# Changing the interface of a minibinder against a DUF2383 domain-containing protein

The target was a DUF2383 domain-containing protein from Verrucomicrobiota.

Target sequence: MSSTLTKEMKDMKDCIDACNSLLRGELSAIETYSMAIHTYVGEPEALALEKIRSEHIESANLLRQNVKAMGGEPDHNSGAWGTFAKTVQSTANMLGERTAINVLLQGEEHGRNSYNAALENDDVMPECKELISSILLPRILRHIAVLETLGVPAN

Starting binder: MSRSAREELRGPMEWLKIIIDVLKEVIESDNIDEDEKIRAVRALIHEMRDLIDFIEDELEKED

Predicted complex (target, then binder):
Amino acid sequence: MSSTLTKEMKDMKDCIDACNSLLRGELSAIETYSMAIHTYVGEPEALALEKIRSEHIESANLLRQNVKAMGGEPDHNSGAWGTFAKTVQSTANMLGERTAINVLLQGEEHGRNSYNAALENDDVMPECKELISSILLPRILRHIAVLETLGVPAN
Amino acid sequence: MSRSAREELRGPMEWLKIIIDVLKEVIESDNIDEDEKIRAVRALIHEMRDLIDFIEDELEKED
């Protein structure tokens, strides 16, 4: 077998690693939304947050399926990045709903930037880029728009 | 610095900015119990230290 085959095996591993990183981000989002929803149960904004969380669950499932299709093992937890996000969100929830929503918004902006970076990453396969551009990134952009509306101060 | 290293540092740098913003709000808050405030500040500082360690580890890969 030639060096071309070895390069394609390395490219597949690099794509799996990139997609698992995105998956960990989606798992982190599920966790941080769950924390905010629990803290602010009964508030009018919680319904919008629940809808966004369900879309993150769907996005995580799509990424999981994509990793499996490439022969990889999908990550089961948000890893070190999830720990950072949960610590920040837990603290933000203590400060009030506005701060909690603003931290969720910054998390979505981080996710947007991560998806954009993946689209520019030559190691990411065209099929993965299609999933990102057609479904995952548009969801993040809608989440940002919703959160920006929720985070607008009264008055 | 290589393009690969720049790409690996983007996420950590974004999270440092988020943590600093929340840390500032905790310090300025009048509505958090002081023991809880101190614990929150220490937890955020610990996460910042872990992020800085990650950044240093990534830079070592450039050698």
């Amino acid at each position: 077998m030639s060096s071309t085959l070895t390069k394609e095996m390395k490219d597949m591993k690099d794509c799996i690693d990139a997609c698992n990183s995105l998956l960990r981000g989606e798992l982190s989002a599920i966790e941080t939304y769950s924390m905010a929803i629990h803290t602010y149960v009964g508030e009018p904004e919680a319904l919008a947050l629940e809808k966004i969380r369900s879309e993150h669950i769907e996005s995580a499932n799509l990424l999981r399926q994509n990793v499996k299709a490439m022969g990889g093992e999908p990550d089961h937890n948000s890893g070190a990045w999830g720990t950072f996000a949960k610590t920040v969100q837990s603290t933000a929830n203590m400060l009030g709903e506005r701060t909690a929503i603003n931290v969720l918004l910054q998390g979505e902006e981080h996710g947007r930037n991560s998806y954009n970076a993946a689209l520019e990453n030559d190691d990411v396969m065209p099929e993965c880029k299609e999933l990102i551009s057609s479904i995952l990134l548009p969801r993040i952009l809608r989440h940002i728009a919703v959160l920006e509306t929720l985070g607008v101060p009264a008055n | 610095m290589s393009r690969s290293a720049r790409e690996e540092l983007r996420g950590p740098m974004e999270w440092l900015k988020i943590i600093i913003d929340v840390l500032k709000e905790v310090i300025e808050s009048d509505n958090i119990d002081e023991d809880e405030k101190i614990r929150a500040v220490r937890a955020l500082i610990h996460e910042m230290r872990d992020l800085i360690d990650f950044i240093e580890d990534e830079l070592e890969k450039e050698d």

None of these binders was made or assayed, so every structure and binding effect is a prediction.

1. The first mutant changed the starting binder, the initial baseline, by I18V, E25K, E36K and A40R. Binder I18 had rested against target Q106, E25 had hydrogen-bonded to target T99, and E36 and A40 had grazed target M94 and T91, respectively. Predicted affinity fell. R40 formed hydrogen bonds to target S90 and T91, and K36 reached target M94, but K25 lacked the T99 bond and binder E14 lost its bond to target H110. Those losses may have outweighed the gains.

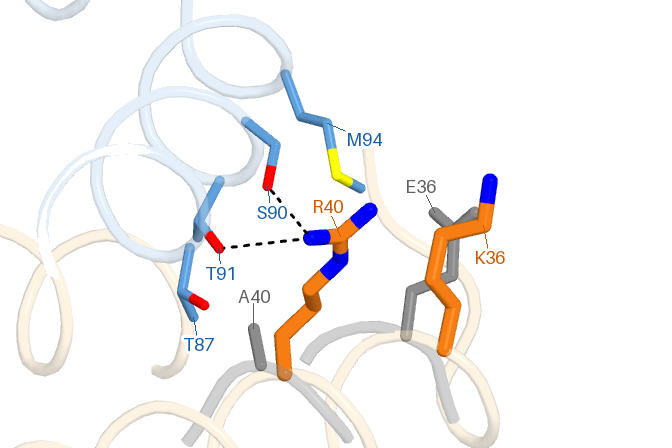
A40R and E36K near target S90, T91 and M94, with old side chains in gray, new ones in orange and target residues in blue. The close-ups each come from a single predicted structure, whose polar contacts are dashed; a bond that most other predictions lack is treated as absent in the text.

2. E14R, E47G, D50L and L51F came together. Binder E14 had hydrogen-bonded to target H110 and N113, while the other three, all on the second helix, had surrounded target F84. Predicted binding was greatly reduced, and the mutant could not be placed reliably on the target. Glycine removes a side chain and tends to loosen helices, making E47G a plausible, though unisolated, cause.

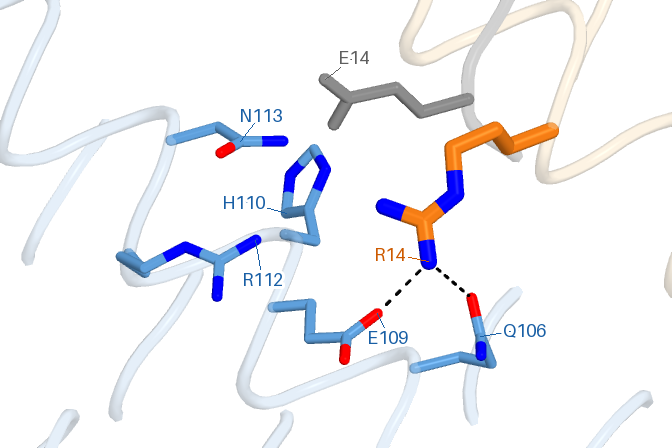
E14R near target Q106, E109, H110 and N113.

3. This mutant combined E14K, A40Y, L44K and E47M. Besides the polar contacts of binder E14, the old residues had covered one stretch of the target: A40 near T91, L44 against V88, and E47 against F84 and T87. The set was predicted to impair binding severely. No dependable binding mode emerged, perhaps because lysine at position 44 put a charge where leucine had met a nonpolar surface.

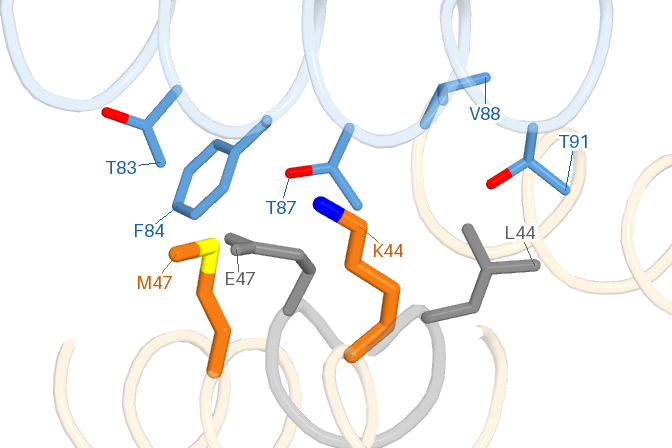
E47M and L44K, laid onto the baseline's pose, near target F84, T87 and V88.

4. R10Q and E47K altered a binder arginine that had leaned on target N113 and the glutamate beside target F84 and T87. The pair was predicted to be harmful. K47 kept both neighbors, but Q10 made only faint contacts, and binder W15 lost its hydrogen bond to target H110. Either the shorter residue 10 or the charge reversal may have shifted the fit.

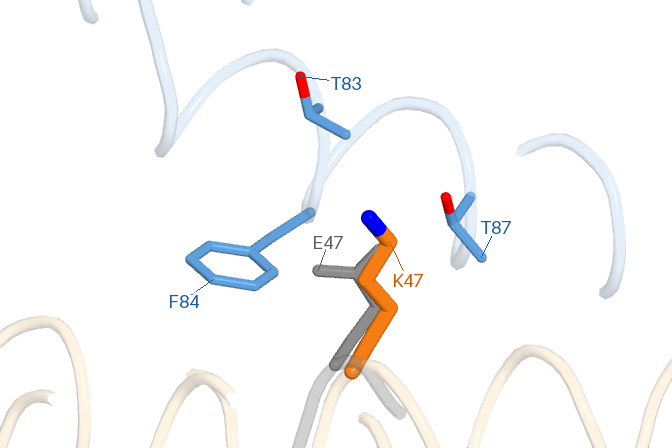
E47K beside target T83, F84 and T87.

5. Next came G11R, I19V, A43Q and E47P. Binder G11 had skimmed target W81 and H110, I19 had met target V88, A43 had brushed target T87, and E47 had lain against target F84 and T87. Predicted binding was reduced. R11 settled against W81 and H110, and Q43 hydrogen-bonded to target T91, but V19 hardly reached V88 and binder W15 again lost its H110 bond. Proline, which cannot donate a backbone hydrogen bond, may also have strained the second helix.

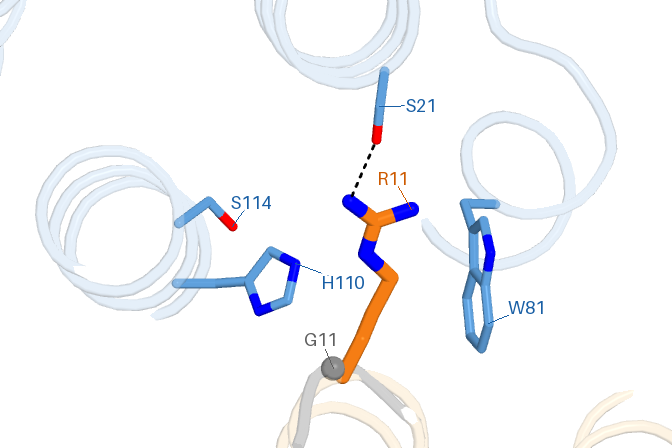
G11R near target W81, H110 and S114.

6. R10M was paired with L51Y. Binder R10 had contacted target N113, and L51 had nestled against the rings of target W81 and F84. Predicted affinity fell sharply, and the binder's position became uncertain. Together with L51F in mutant 2, this suggested little room for an aromatic ring at position 51, although neither change was tried alone.

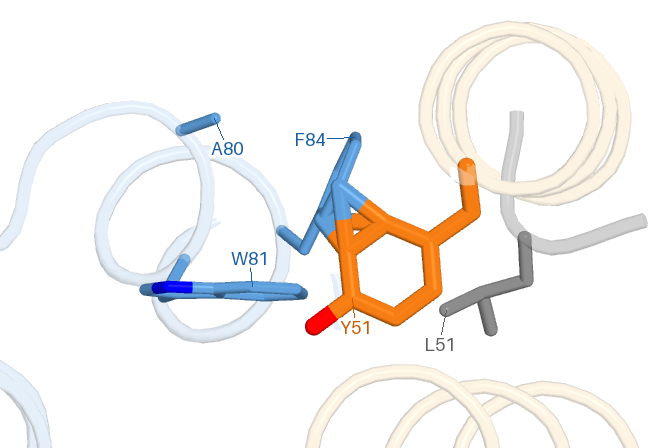
L51Y beside target A80, W81 and F84.

7. V22L and N31K changed a binder valine touching target V88 and T91, and a loop asparagine with no lasting target contact. Predicted affinity rose, and this mutant became the baseline. L22 reached target A92 and V103, while binder W15 added contacts with target Q106 and G107, although binder R10, P12 and E14 each lost an interaction. Since K31 found no stable partner, the likelier explanation was that the longer leucine filled a hydrophobic space more fully.

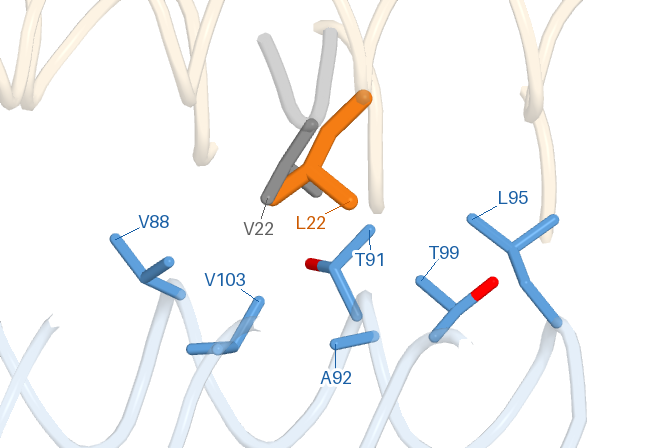
V22L among target V88, T91, A92 and V103.

8. The new baseline received R3N, E25Y, V26Y and E47Y. Binder R3 had no regular partner, E25 and V26 had flanked target L95, E25 had also bonded to target T99, and E47 had remained by target F84 and T87. The changes were predicted to be very harmful, leaving no trustworthy model of the complex. The bulky tyrosines may have crowded surfaces that already fitted closely.

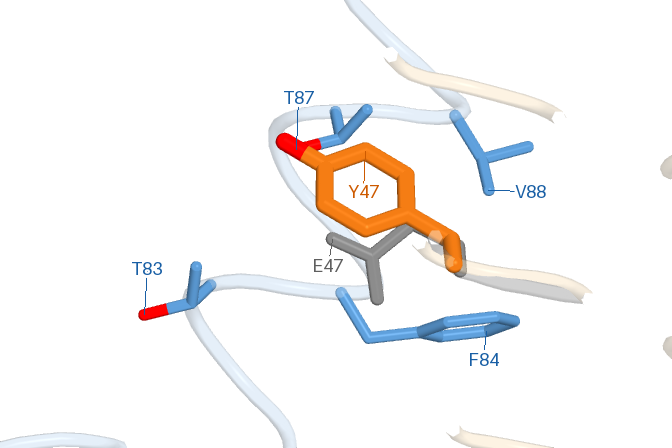
E47Y, laid onto the baseline's pose, near target F84, T87 and V88.

9. V26I, E36D, L44A and E47H followed. On the target, L95 had been the partner of binder V26, M94 a distant neighbor of E36, T91 the partner of L44, and F84 and T87 those of E47. Predicted binding was much reduced, with no clear docking arrangement. Trimming leucine to alanine could have removed hydrophobic support, but its effect could not be separated from the others.

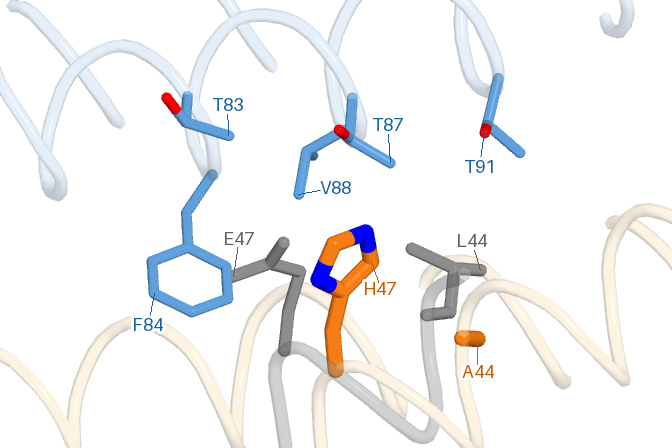
E47H and L44A near target F84, T87, V88 and T91.

10. This mutant carried R3N and W15G. Binder R3 had no persistent contact, whereas W15 had touched target W81, F84, Q106, G107 and H110, hydrogen-bonding to the histidine. Predicted binding was essentially unchanged, and the baseline was kept. G15 only grazed F84, and several hydrophobic contacts elsewhere disappeared, while binder R10 and E14 recovered contacts around target H110 and N113. That may have compensated, but the contacts did not fully explain why so large a loss was tolerated.

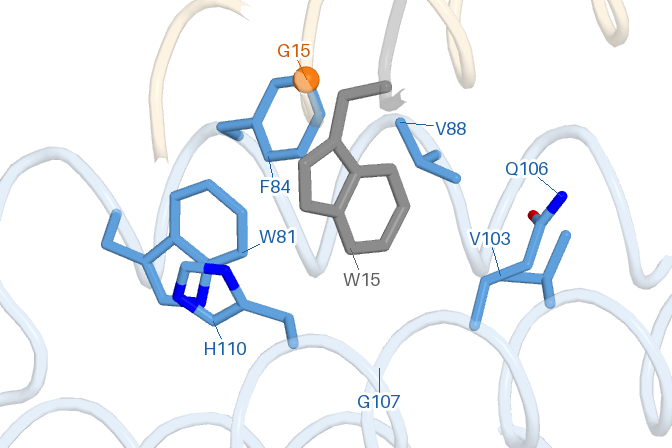
W15G among target W81, F84, Q106, G107 and H110.

11. G11S and E14N changed a binder glycine without a steady partner and a glutamate that now only brushed target Q106. They were predicted to improve binding, and both joined the baseline. S11 hydrogen-bonded to target H110, while N14 stayed at the margin of Q106. The small hydroxyl probably suited the nearby histidine, and replacing glycine may also have steadied the helix.

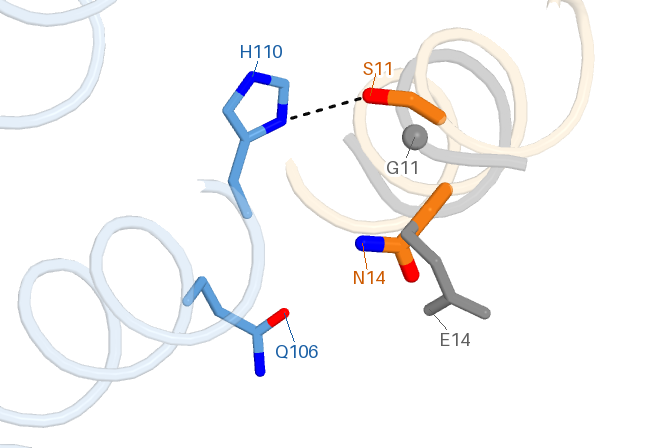
G11S and E14N near target Q106 and H110.

12. I19V and L22R were tried together. Binder I19 had lain against target F84 and V88, and L22 against target A92 and V103. Predicted affinity fell steeply. V19 kept only F84, R22 met target T99 instead of the leucine's partners, and binder E25 and K31 lost hydrogen bonds to T99 and the backbone of target L95, respectively. A charged side chain probably fitted this nonpolar patch poorly, while valine again seemed too short at position 19.

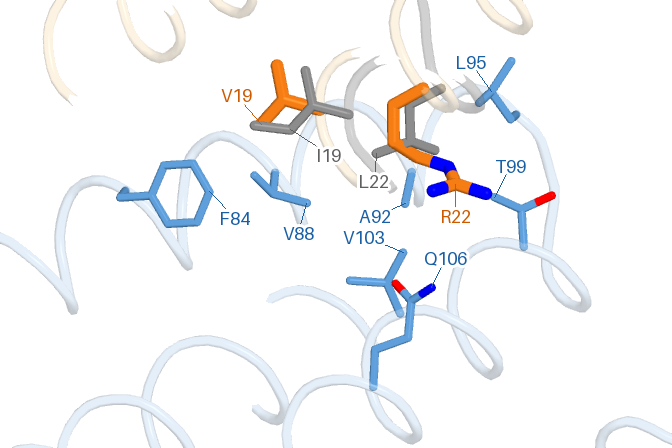
L22R and I19V among target F84, V88, A92, T99 and V103.

13. The next changes were N14R, I18M, E25D and A40V. Binder N14 had grazed target Q106, I18 had rested on it, E25 had engaged target L95 and T99, and A40 had scarcely reached target T91 and M94. The combination was predicted to be helpful and became the baseline. R14 formed a salt bridge with target E109 and lay along Q106, with a backbone hydrogen bond to it. M18 added target V103, and V40 closed against T91 and M94. Charge pairing and fuller packing apparently outweighed the loss of the T99 bond and of some contacts made by binder I19 and L22, though no single change could be credited.

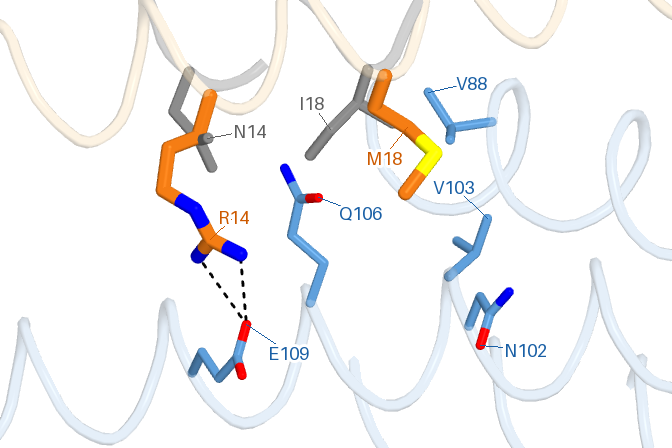
I18M and N14R near target V103, Q106 and E109.

14. R14E, W15A, I32Y and A43I made up this mutant. Binder R14 had paired with target E109, W15 had spanned target W81 to H110, I32 had touched target M94, and A43 had skimmed target T87. A large fall in predicted affinity followed, and the complex could not be modelled with confidence. Glutamate may have been repelled by E109. Since removing the tryptophan had been tolerated in mutant 10, W15A was not clearly responsible.

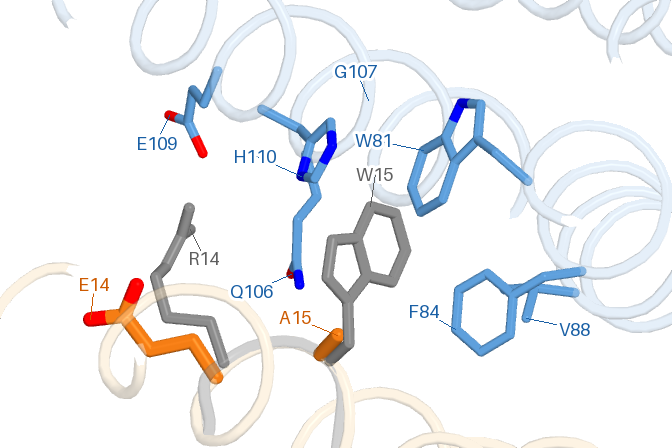
W15A and R14E, laid onto the baseline's pose, near target W81, Q106, E109 and H110.

15. D25W, V26H, I32L and L44N replaced the binder's D25 and V26 beside target L95, I32 beside target M94, and L44 beside target T91. They were predicted to impair binding greatly, and no convincing interface remained. Polar histidine and asparagine may have been poor substitutes for aliphatic side chains, in keeping with earlier mutants that changed positions 26 and 44.

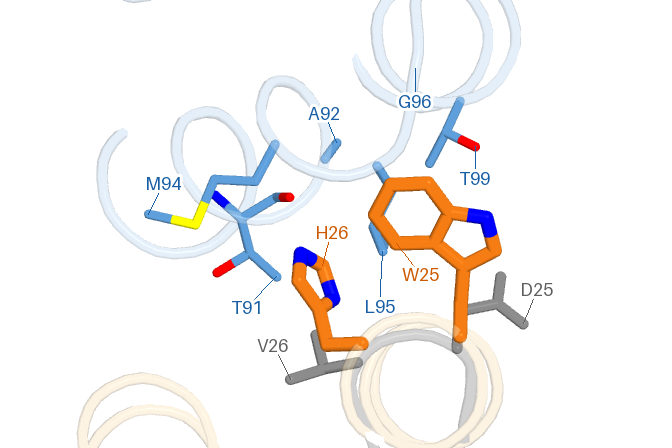
V26H and D25W, laid onto the baseline's pose, near target M94, L95 and T99.

16. Another mutant joined W15Y, S29M, E36I and E47I. Binder W15 had held its broad patch around target H110, S29 had brushed target L95, E36 had met target M94, and E47 had adjoined target F84 and T87. Predicted binding was strongly reduced. Without a reliable placement, contacts could not explain it, but every mutant that replaced E47 had fared worse than its baseline.

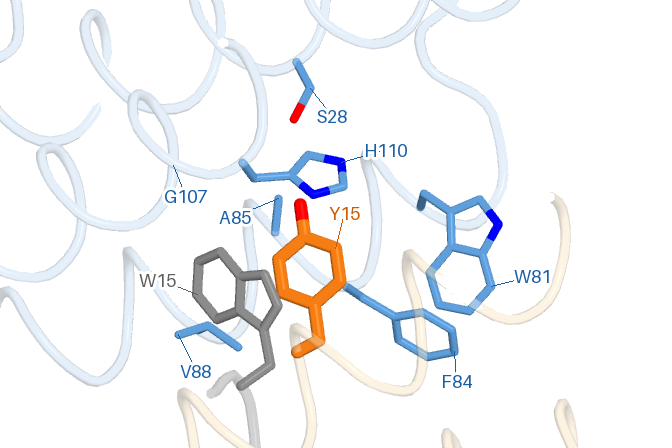
W15Y among target W81, F84, G107 and H110.

17. I32L and A43L changed the binder's loop isoleucine against target M94 and the alanine just within reach of target T87. Predicted affinity fell, so neither was kept. Both leucines reproduced the old contacts, yet binder W15 lost its packing against target H110, and binder E36 drew away from M94. Altered side-chain shapes may have nudged the whole binder.

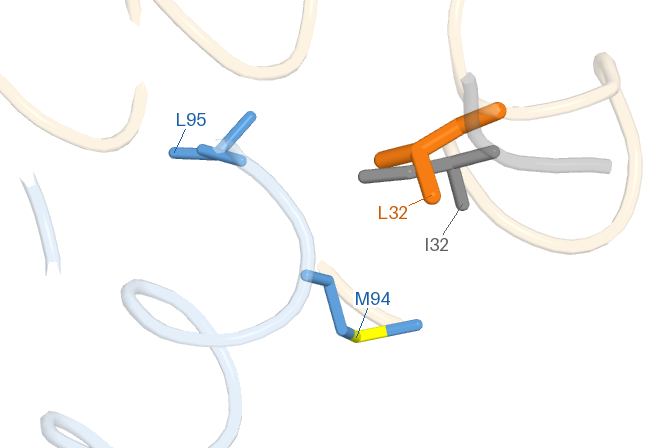
I32L beside target M94 and L95.

The best design was mutant 13, which carried G11S, E14R, I18M, V22L, E25D, N31K and A40V relative to the start. Its predicted binding was greatly improved, and its interface was modelled with confidence.

Final binder: MSRSAREELRSPMRWLKMIIDLLKDVIESDKIDEDEKIRVVRALIHEMRDLIDFIEDELEKED

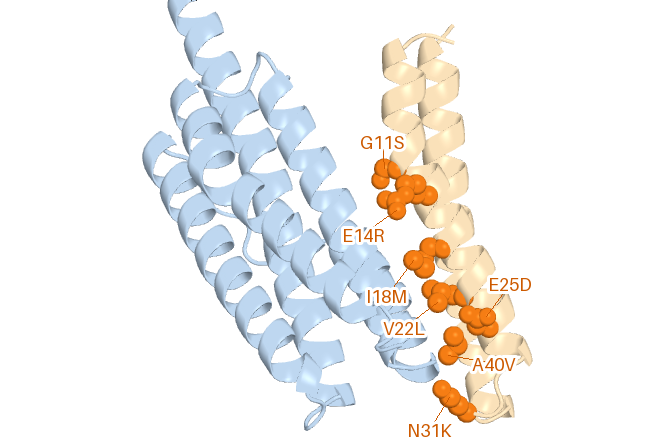
The final complex, with the target in pale blue, the binder in pale orange and side chains that differ from the start as orange spheres.

For this target, the predictions favored an aliphatic center with polar partners at its edges. On the binder's first helix, that meant methionine at 18 against target V103 and Q106, isoleucine at 19 against target F84, leucine at 22 against target V88 and A92, and valine at 26 against target L95. Binder I32, V40, L44 and L51 extended this surface across target M94, T91 and F84.

At one edge, they favored a small hydrogen-bonding residue at 11 for target H110 and arginine at 14 for target E109, although that arginine did not rescue mutant 2. At the other, binder K31 bonded to the backbone of target L95. Binder W15 made broad contacts but appeared dispensable in one setting.

The predictions argued against charge at binder position 22, a shorter side chain at 19, aromatic rings at 51, and replacing V26, L44 or E47. Because changes always came in groups, each of these preferences remained an inference.